Reshaping a minibinder against a bacterial leucine-rich repeat protein

The starting design is a 94-residue minibinder that lays its first helix across a leucine-rich repeat domain-containing protein from Bacteroidota. All the structures and effects described here come from computer prediction, not from measurement.

Target sequence: MTEQQLKKGYWHVDKESKLPNQVISLVDDYLPAERLRLLITQTHLSPYQQKKNYEHWCEILPSLSEVKTLYLPSKVNQKIFDAVCQMPNLEGLHIKWSGIKKLDSLVNLKKLKHFYLGSSSQVQSIEVFTELSNLESLETENLKLISDFSAIAKLQQLQGLGINGSMWTAQKIDSLEPIRNLKELKYLSLRNSQIKDKSFDPILGLQQLVRFDSSWNYPESEFDKLKTMANLRYGNIQTSGKEIWS

Starting binder sequence: MKKIKLKFTIIDENGEEKEVKLIVETDKDEDDVKDFLDADIKEEEPENLSMLSVIFSQDAYEFEAKIKATYEGKVYVFEYDKETGEVKKYEEEN

A model of the two together, with the target as the first chain:
Amino acid sequence: MTEQQLKKGYWHVDKESKLPNQVISLVDDYLPAERLRLLITQTHLSPYQQKKNYEHWCEILPSLSEVKTLYLPSKVNQKIFDAVCQMPNLEGLHIKWSGIKKLDSLVNLKKLKHFYLGSSSQVQSIEVFTELSNLESLETENLKLISDFSAIAKLQQLQGLGINGSMWTAQKIDSLEPIRNLKELKYLSLRNSQIKDKSFDPILGLQQLVRFDSSWNYPESEFDKLKTMANLRYGNIQTSGKEIWS
Amino acid sequence: MKKIKLKFTIIDENGEEKEVKLIVETDKDEDDVKDFLDADIKEEEPENLSMLSVIFSQDAYEFEAKIKATYEGKVYVFEYDKETGEVKKYEEEN
């Protein structure tokens, strides 16, 4: 991750510097590209036309071998998700929000390095994350049905991690113990989270950590522990939008 | 029709925190409404009523909803019209 990515987050920098200007909605408008932004749902098409178009996208997505980074800025349903997971060369996947229930198809994305799963309150399991050994960044939002994040303990190459809640629902987290040995971690975000044991102890050994985002819903004594971390210099700890570490 | 009551804060053009209160009337799933709105606010980082109005018009259309937004002491209404398929926008009188 670059210094700017550590300061602002991987996907924030990627969107500002590399994101295509145009969102493509119709299959006929597709031009081969390494970076693709698709509006497949939430279109102004008739229900029949939208269904035909999204079915057509699901048919062709597995063949789009040029695409390495995919942005989905509208609702991703299970059928679209499963089709996207058949794309052969994806390295980055950014989902704005979803009604996905099962993430199992992620196992097919053998080259996936960067995954953003925006508000996906219906996801039932993250066990598939144990299979994603090439992940360098993982950000999830509002996994309402998940509180056990043990699956991420196997992601030894992870450099960036976000486990965030929505504006109205705190992300339940049983414990940060799963991150204790993720020694490559440089970026950690826990915005609007609720850690059951309220302990930051697993963070203290993460010697490469540069950015920590959190809200002030934890004891001040836990934040005080982080002041001993030599590389920590960025973060947005408050919902007021002020950065404390920069 | 369900009534979903939501409240959140934006940072305006002057760096000041402003409260937004919403009442969303829809027959659609409450979690979908919340998930979409949360994603839009986080992505767009709206700083004023004009940017908020774009977001609320999208939500009203997507969820075939009537949205009442209270911002800076005024109530703005974004209402899906089933007959035209368009969103009507107006300020409600107090």
């Amino acid at each position: 991750m670059t210094e700017q990515q550590l300061k602002k987050g991987y996907w924030h920098v990627d969107k500002e510097s590399k994101l295509p200007n145009q969102v493509i909605s119709l299959v006929d408008d597709y031009l081969p590209a390494e970076r693709l932004r698709l509006l497949i749902t939430q279109t102004h098409l008739s229900p029949y036309q939208q269904k035909k178009n999204y079915e057509h996208w699901c048919e062709i997505l597995p063949s789009l071998s040029e695409v390495k980074t995919l942005y989905l800025p509208s609702k991703v349903n299970q059928k679209i998700f499963d089709a996207v997971c058949q794309m052969p060369n994806l390295e980055g996947l950014h989902i704005k929000w979803s009604g996905i229930k099962k993430l199992d198809s992620l196992v097919n994305l053998k080259k996936l390095k960067h995954f953003y799963l925006g508000s996906s309150s219906q996801v039932q399991s993250i066990e598939v994350f144990t299979e994603l050994s090439n992940l360098e960044s993982l950000e999830t939002e509002n996994l309402k049905l998940i509180s056990d994040f043990s699956a991420i303990a196997k992601l030894q190459q992870l450099q960036g991690l976000g486990i965030n809640g929505s504006m109205w629902t705190a992300q339940k987290i049983d414990s940060l113990e799963p991150i204790r040995n993720l020694k490559e971690l440089k970026y950690l975000s826990l915005r609007n989270s609720q850690i059951k044991d309220k302990s930051f102890d697993p963070i203290l050994g993460l010697q490469q950590l540069v950015r920590f985002d959190s809200s002030w819903n934890y004891p001040e004594s836990e934040f005080d522990k982080l002041k001993t971390m030599a590389n920590l210099r960025y973060g947005n700890i408050q919902t007021s939008g002020k950065e404390i570490w920069s | 029709m369900k009534k979903i009551k939501l409240k959140f804060t934006i940072i305006d053009e002057n760096g000041e925190e402003k409260e937004v209160k919403l009442i969303v009337e829809t027959d659609k799933d409450e979690d979908d409404v919340k998930d979409f709105l949360d994603a839009d606010i986080k992505e767009e980082e709206p700083e004023n009523l004009s940017m908020l109005s774009v977001i609320f018009s999208q939500d009203a259309y997507e969820f075939e909803a009537k949205i009442k937004a209270t911002y800076e002491g005024k109530v703005y209404v974004f209402e899906y019209d089933k007959e035209t398929g368009e969103v009507k926008k107006y300020e409600e009188e107090n």

The target site is mostly loops. Acidic residues on the binder's first helix meet the target's K75, K96 and K144, while the middle of that helix lies over W97. On one side, the binder's first strand joins the helix around the target's M167 and W168; on the other, its second helix reaches Q42 and H44. Each round makes its replacements on the template, the best design up to that point.

The first round pairs F8→L with F63→Y. The binder's F8, on the first strand, rests against the target's M167 and W168, and F63, on the second helix, only grazes W97. Modelled with the target, the variant is seemingly a much weaker binder. No reliable pose emerges. Losing the ring at 8 or adding a hydroxyl at 63 could each disturb packing, and the pair cannot separate them.

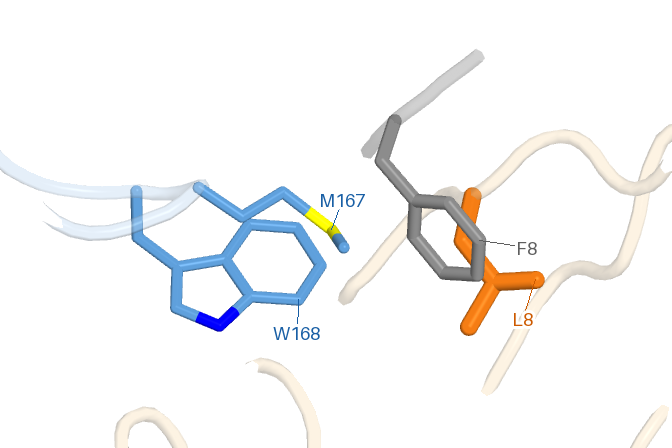
F8→L beside the target's M167 and W168, with the old side chain gray, the new one orange and target residues blue. The close-ups each come from a single predicted structure, whose polar contacts are dashed; the text follows the consensus of the predictions, so the two can differ.

Next is E62→Q, on the second helix, where the glutamate lies against the target's Q42. Introducing it lowers the predicted affinity, and the model cannot place the binder with confidence. Glutamine has nearly the same shape, so the negative charge is probably what matters.

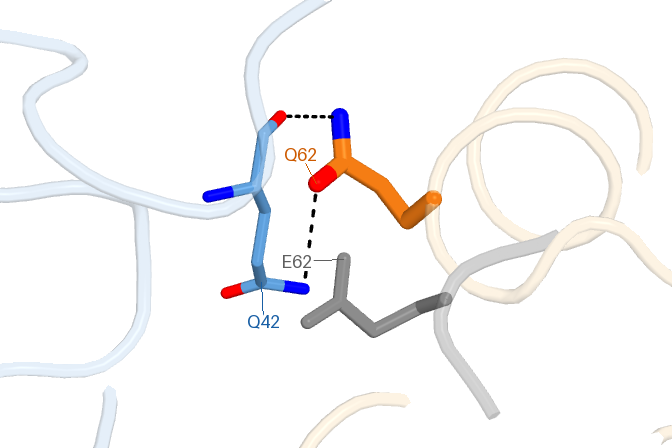
E62→Q beside the target's Q42.

The binder is then changed by F8→M alone, at the ring that meets the target's M167 and W168. What follows in the model is impaired binding and an uncertain pose. Methionine is hydrophobic but flexible, and may be a poor substitute for a flat, rigid face.

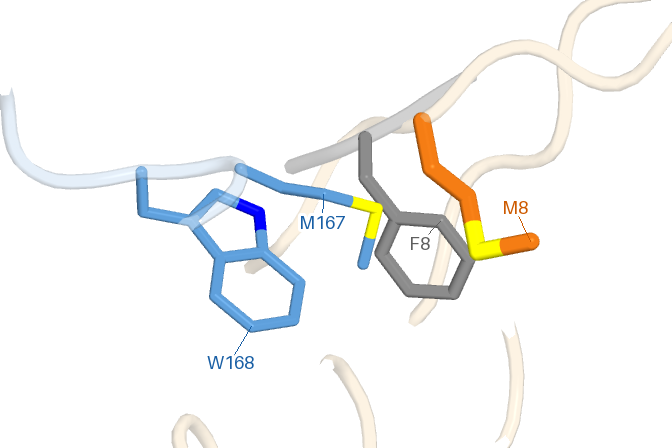
F8→M with the target's M167 and W168.

Y61→F removes the hydroxyl from a second-helix tyrosine that leans on the target's H44. Our model suggests that this greatly hinders recognition, leaving no dependable pose. The hydroxyl has no evident hydrogen bond to the target, so the contacts do not explain the loss.

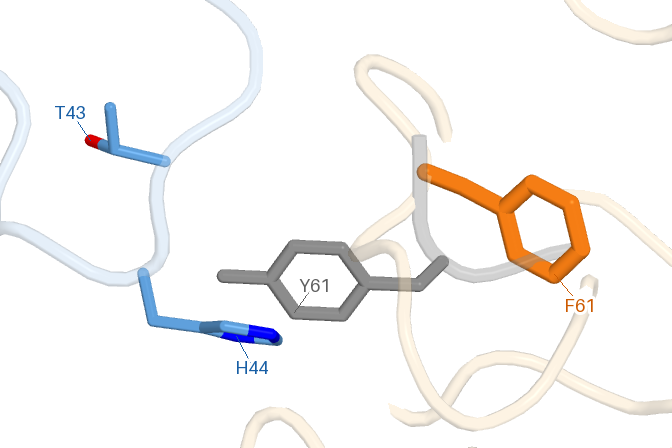
Y61→F, laid onto the template's pose, near the target's T43 and H44.

I41→L and K42→Y come together on the first helix. I41 touches the target's M167, while K42 forms a salt bridge with E141 and a hydrogen bond to the backbone of G165. Predicted affinity decreases relative to the template, and the docking becomes uncertain. Tyrosine cannot supply the positive charge that suits E141, though the reshaped side chain at 41 may contribute too.

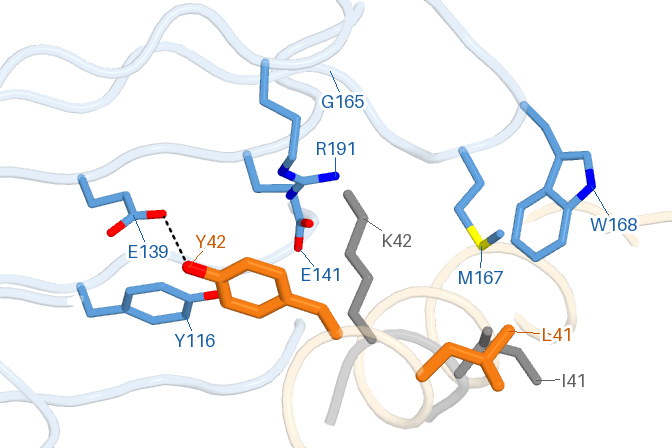
I41→L and K42→Y among target residues including E141, G165, M167 and W168.

D31→P replaces a first-helix aspartate that pairs with the target's K144. The modelled variant appears to bind far more weakly and finds no convincing pose. Proline removes both the charge and a backbone NH, and it may distort the start of the helix.

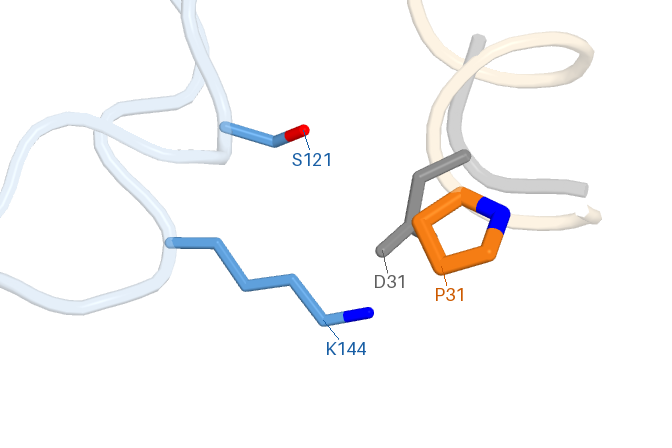
D31→P, laid onto the template's pose, near the target's S121 and K144.

L37→Q alters a leucine on the same helix that sits against the target's W168. It sharply lowers the predicted affinity, again without a trustworthy pose. A polar amide is probably a poor partner for the indole face, where leucine offers a surface that readily sheds water.

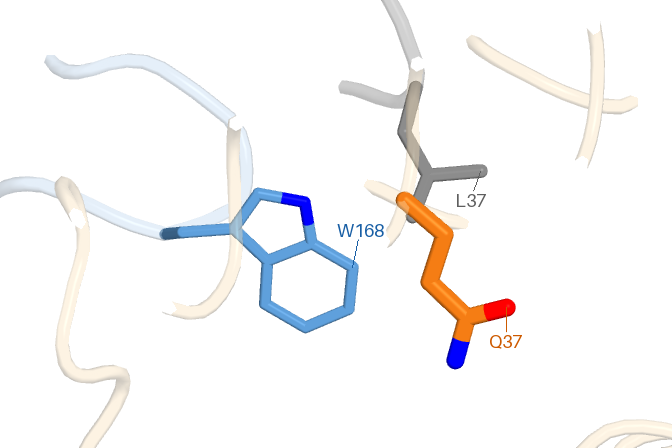
L37→Q beside the target's W168.

F36→G strips the side chain from a mid-helix position that contacts the target's Q42 and W97. The predicted result is a large enhancement of binding, and this variant becomes the template. G36 only brushes W97, and the binder's Y61 leaves H44, but D31 now packs against the target's K144, D35 against S121 and I41 against W168. Since glycine usually destabilizes helices, the likelier benefit is that removing bulk lets this helix settle differently.

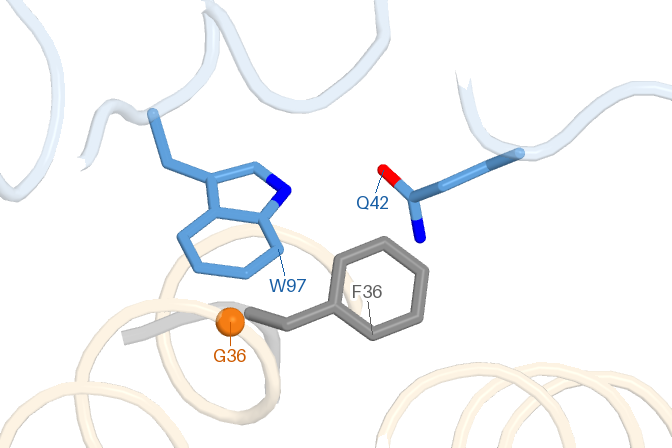
F36→G with the target's Q42 and W97.

L6→Y enlarges a first-strand residue that touches the target's W168. The model suggests that recognition suffers badly. Y6 still reaches W168, but the binder's K34 no longer does, so the larger ring may crowd the group of side chains around that tryptophan.

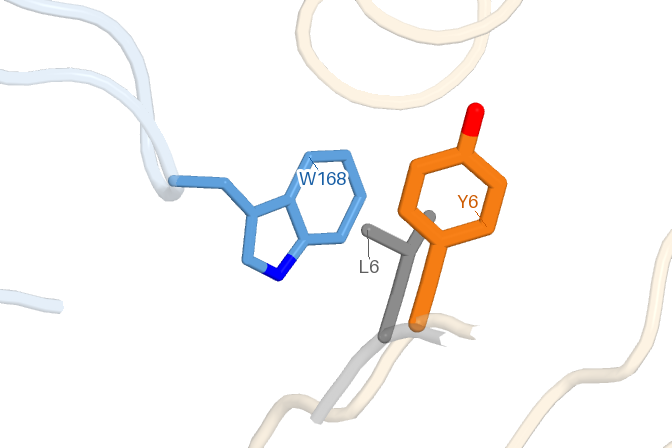
L6→Y beside the target's W168.

D32→E lengthens a first-helix acid that bridges to the target's K75 and lies against W97. Predicted affinity is about level with the template, which stays as it is. E32 keeps both contacts, suggesting that K75 is flexible enough to meet a carboxylate at either length.

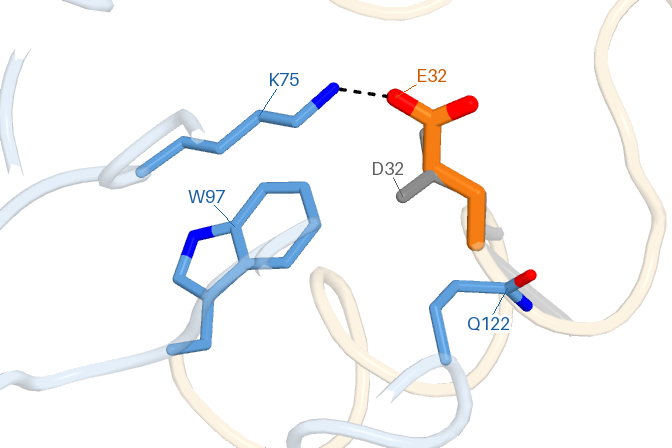
D32→E with the target's K75, W97 and Q122.

K34→E and D40→E follow together, both on the first helix. K34 rests on the target's W168, and D40 forms a salt bridge with K96. The modelled variant looks like a stronger binder, and both replacements are carried forward. E34 pairs with the target's K144, while E40 hydrogen bonds to Q42 and packs against K96. The binder's D35 also gains a hydrogen bond to S119 as D38 loses one. Reversing a positive charge near K144 is an appealing explanation, but neither replacement is tested alone.

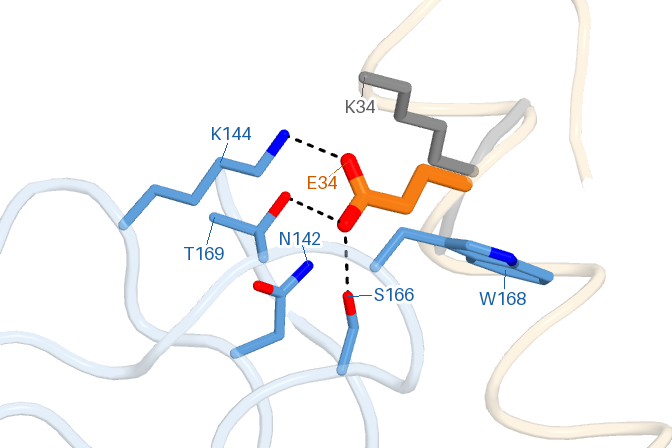
K34→E near the target's N142, K144, S166 and W168.

G36→F puts the ring back where glycine makes only glancing contact with the target's W97. This raises the predicted affinity and gives a new template. F36 packs against W97, the binder's F8 gains contact with M167 and D38 recovers its hydrogen bond to S119, although E40 lets go of Q42 and K7 loses a backbone hydrogen bond to W168. Removing this ring was favorable earlier, so its value seems to depend on context: with glutamates at 34 and 40, the helix may sit in a way that accommodates it.

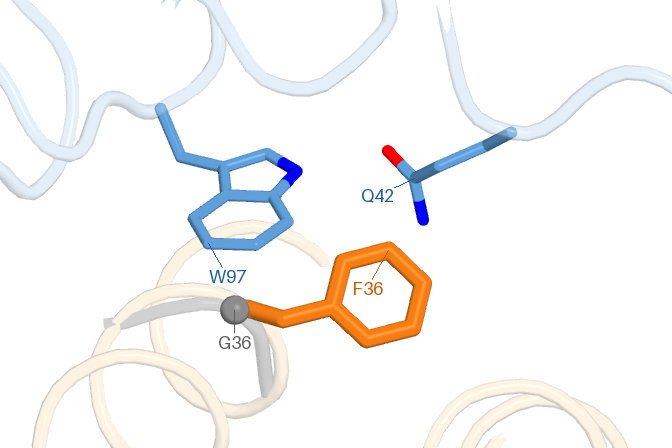
G36→F with the target's Q42 and W97.

The binder is next changed by F36→L, at that same contact with the target's W97. Computed binding is severely impaired. L36 still touches W97, but the binder's E40 loses its salt bridge to K96, I41 its contact with W168 and K42 its contact with M167. Size alone cannot account for the three residues tried here; more likely, each seats the helix differently, with consequences further along it.

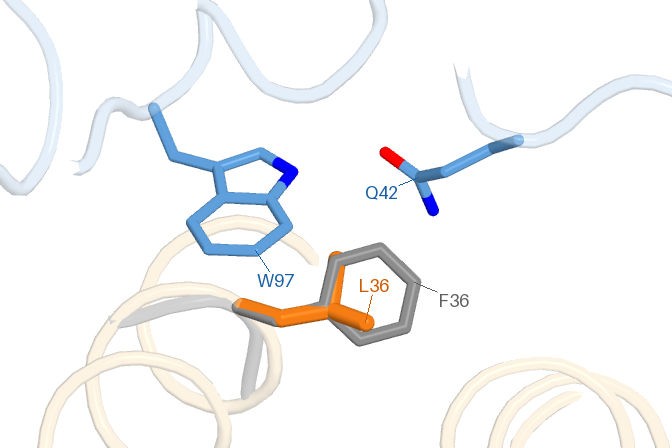
F36→L with the target's Q42 and W97.

D32→Y and E62→Y exchange two acids for aromatics. D32 pairs with the target's K75 and touches W97, and E62 now hydrogen bonds to Q42. Our model suggests that the combination strongly hinders recognition, and it offers no credible pose. Lost charge would fit the earlier results at both positions, but added bulk could also matter, and the cost cannot be apportioned.

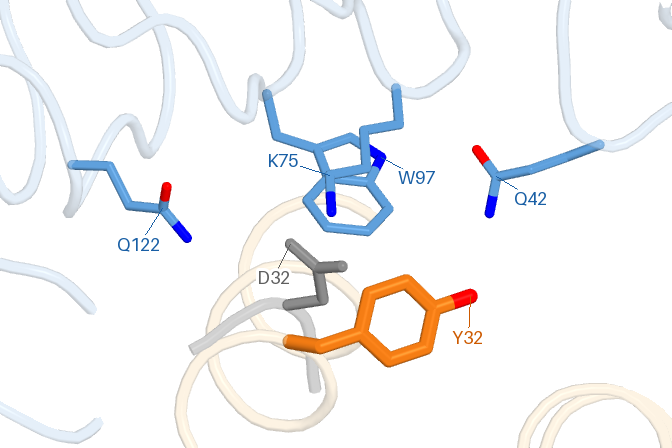
D32→Y with the target's Q42, K75, W97 and Q122.

E17→H moves to the binder's second strand, where the template's glutamate hydrogen bonds to the target's T239. Predicted affinity roughly matches the template, so E17 stays. The histidine merely skims T239 and S240, which implies that this peripheral hydrogen bond is worth little.

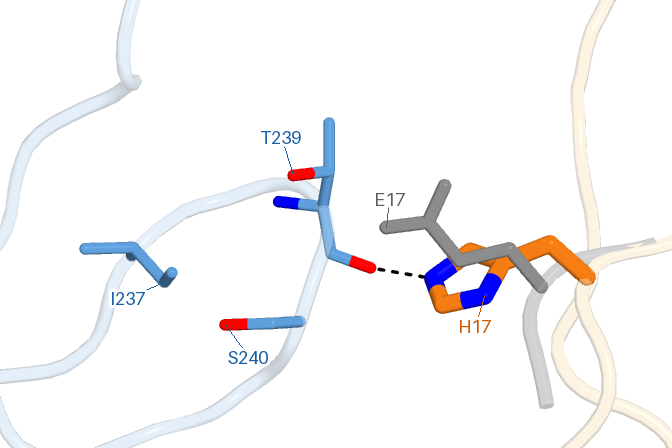
E17→H near the target's I237, T239 and S240.

E17→P is combined with E62→K, replacing the glutamates that hydrogen bond to the target's T239 and Q42, respectively. In the model, the variant is seemingly a far weaker binder. P17 makes no lasting contact and K62 hardly reaches Q42. Charge reversal at 62 is a reasonable suspect, given the glutamine result, but proline could also disrupt the strand.

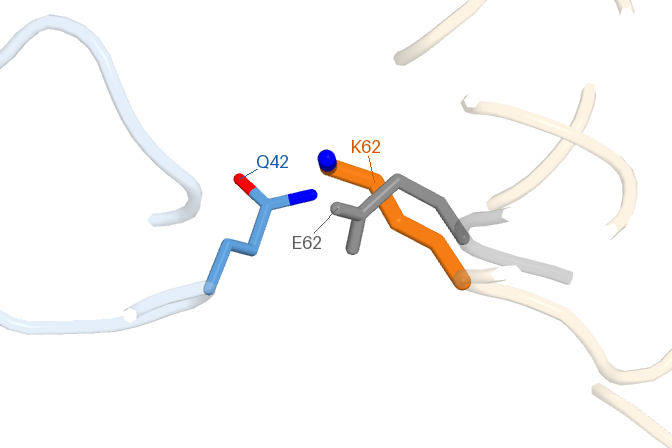
E62→K beside the target's Q42.

E17→R reverses the charge of the residue bonded to the target's T239. It leaves the predicted affinity essentially unchanged and is not kept. R17 lightly touches Q238 and G241, and the binder's E62 loses its hydrogen bond to Q42. Position 17 seems indifferent to charge, and that particular bond from E62 appears dispensable too.

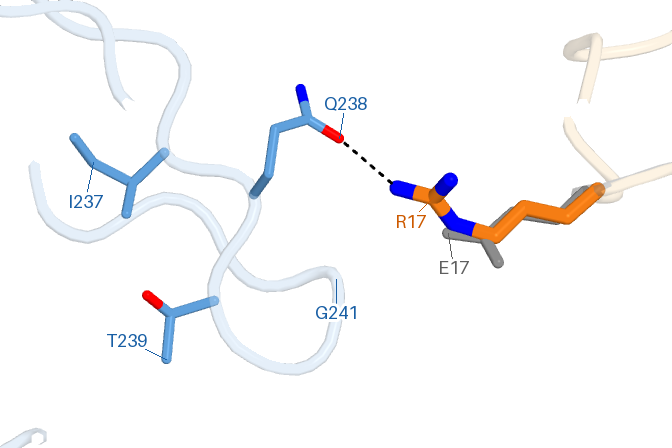
E17→R near the target's I237, Q238, T239 and G241.

E40→V and K42→M make two charged first-helix residues hydrophobic. E40 bridges to the target's K96; K42 bridges to E141, bonds to the G165 backbone and lies against M167. The predicted consequence is impaired binding. V40 and M42 retain only faint contact with K96 and E141, and the binder's E34 slips off W168. Losing the salt bridges is the likely cause, though their separate shares are unknown.

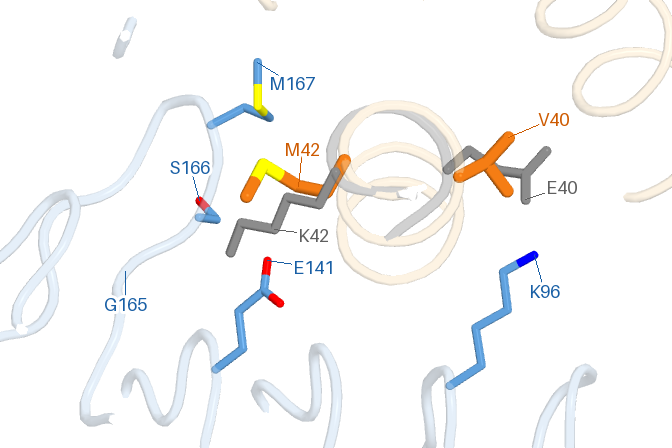
E40→V and K42→M with the target's K96, E141, G165, S166 and M167.

The best design overall is the template produced by restoring F36. It differs from the start only by K34→E and D40→E, has a confidently modelled interface and is predicted to bind much more strongly. In this model E34 packs against and hydrogen bonds to the target's W168 instead of pairing with K144, so that salt bridge is unlikely to be the whole explanation for the gain.

Final binder sequence: MKKIKLKFTIIDENGEEKEVKLIVETDKDEDDVEDFLDAEIKEEEPENLSMLSVIFSQDAYEFEAKIKATYEGKVYVFEYDKETGEVKKYEEEN

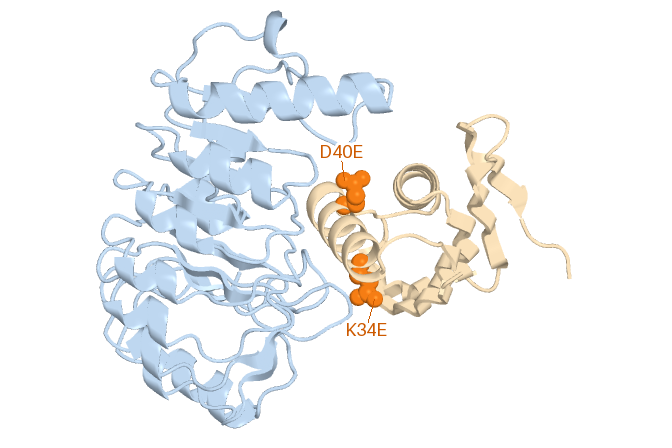
The whole final complex, with the target pale blue, the binder pale orange and the side chains that differ from the start as orange spheres.

For this target, the predictions favor a helix that combines close hydrophobic packing with matched charges. Around the target's M167 and W168, they favor the binder's L6, F8, L37 and I41, and disfavor a bulky tyrosine at 6, a flexible methionine at 8 or a polar amide at 37. Over W97, phenylalanine at 36 is preferred to glycine or leucine once glutamates occupy 34 and 40, so this position needs retesting whenever its neighbors change.

The favored polar arrangement places either acid at binder position 32 for the target's K75, glutamates at 40 and 43 for K96, and lysine at 42 for E141 and the G165 backbone, though the evidence at 40 and 42 comes from paired replacements. D35 and D38 hydrogen bond into the target's serine-rich loop, but like E43 they are never varied. On the second helix, the predictions favor keeping tyrosine at 61 and glutamate at 62. They argue against proline at 31 and against trading the interface charges for hydrophobic side chains, while position 17 accepts glutamate, histidine or arginine with little predicted difference.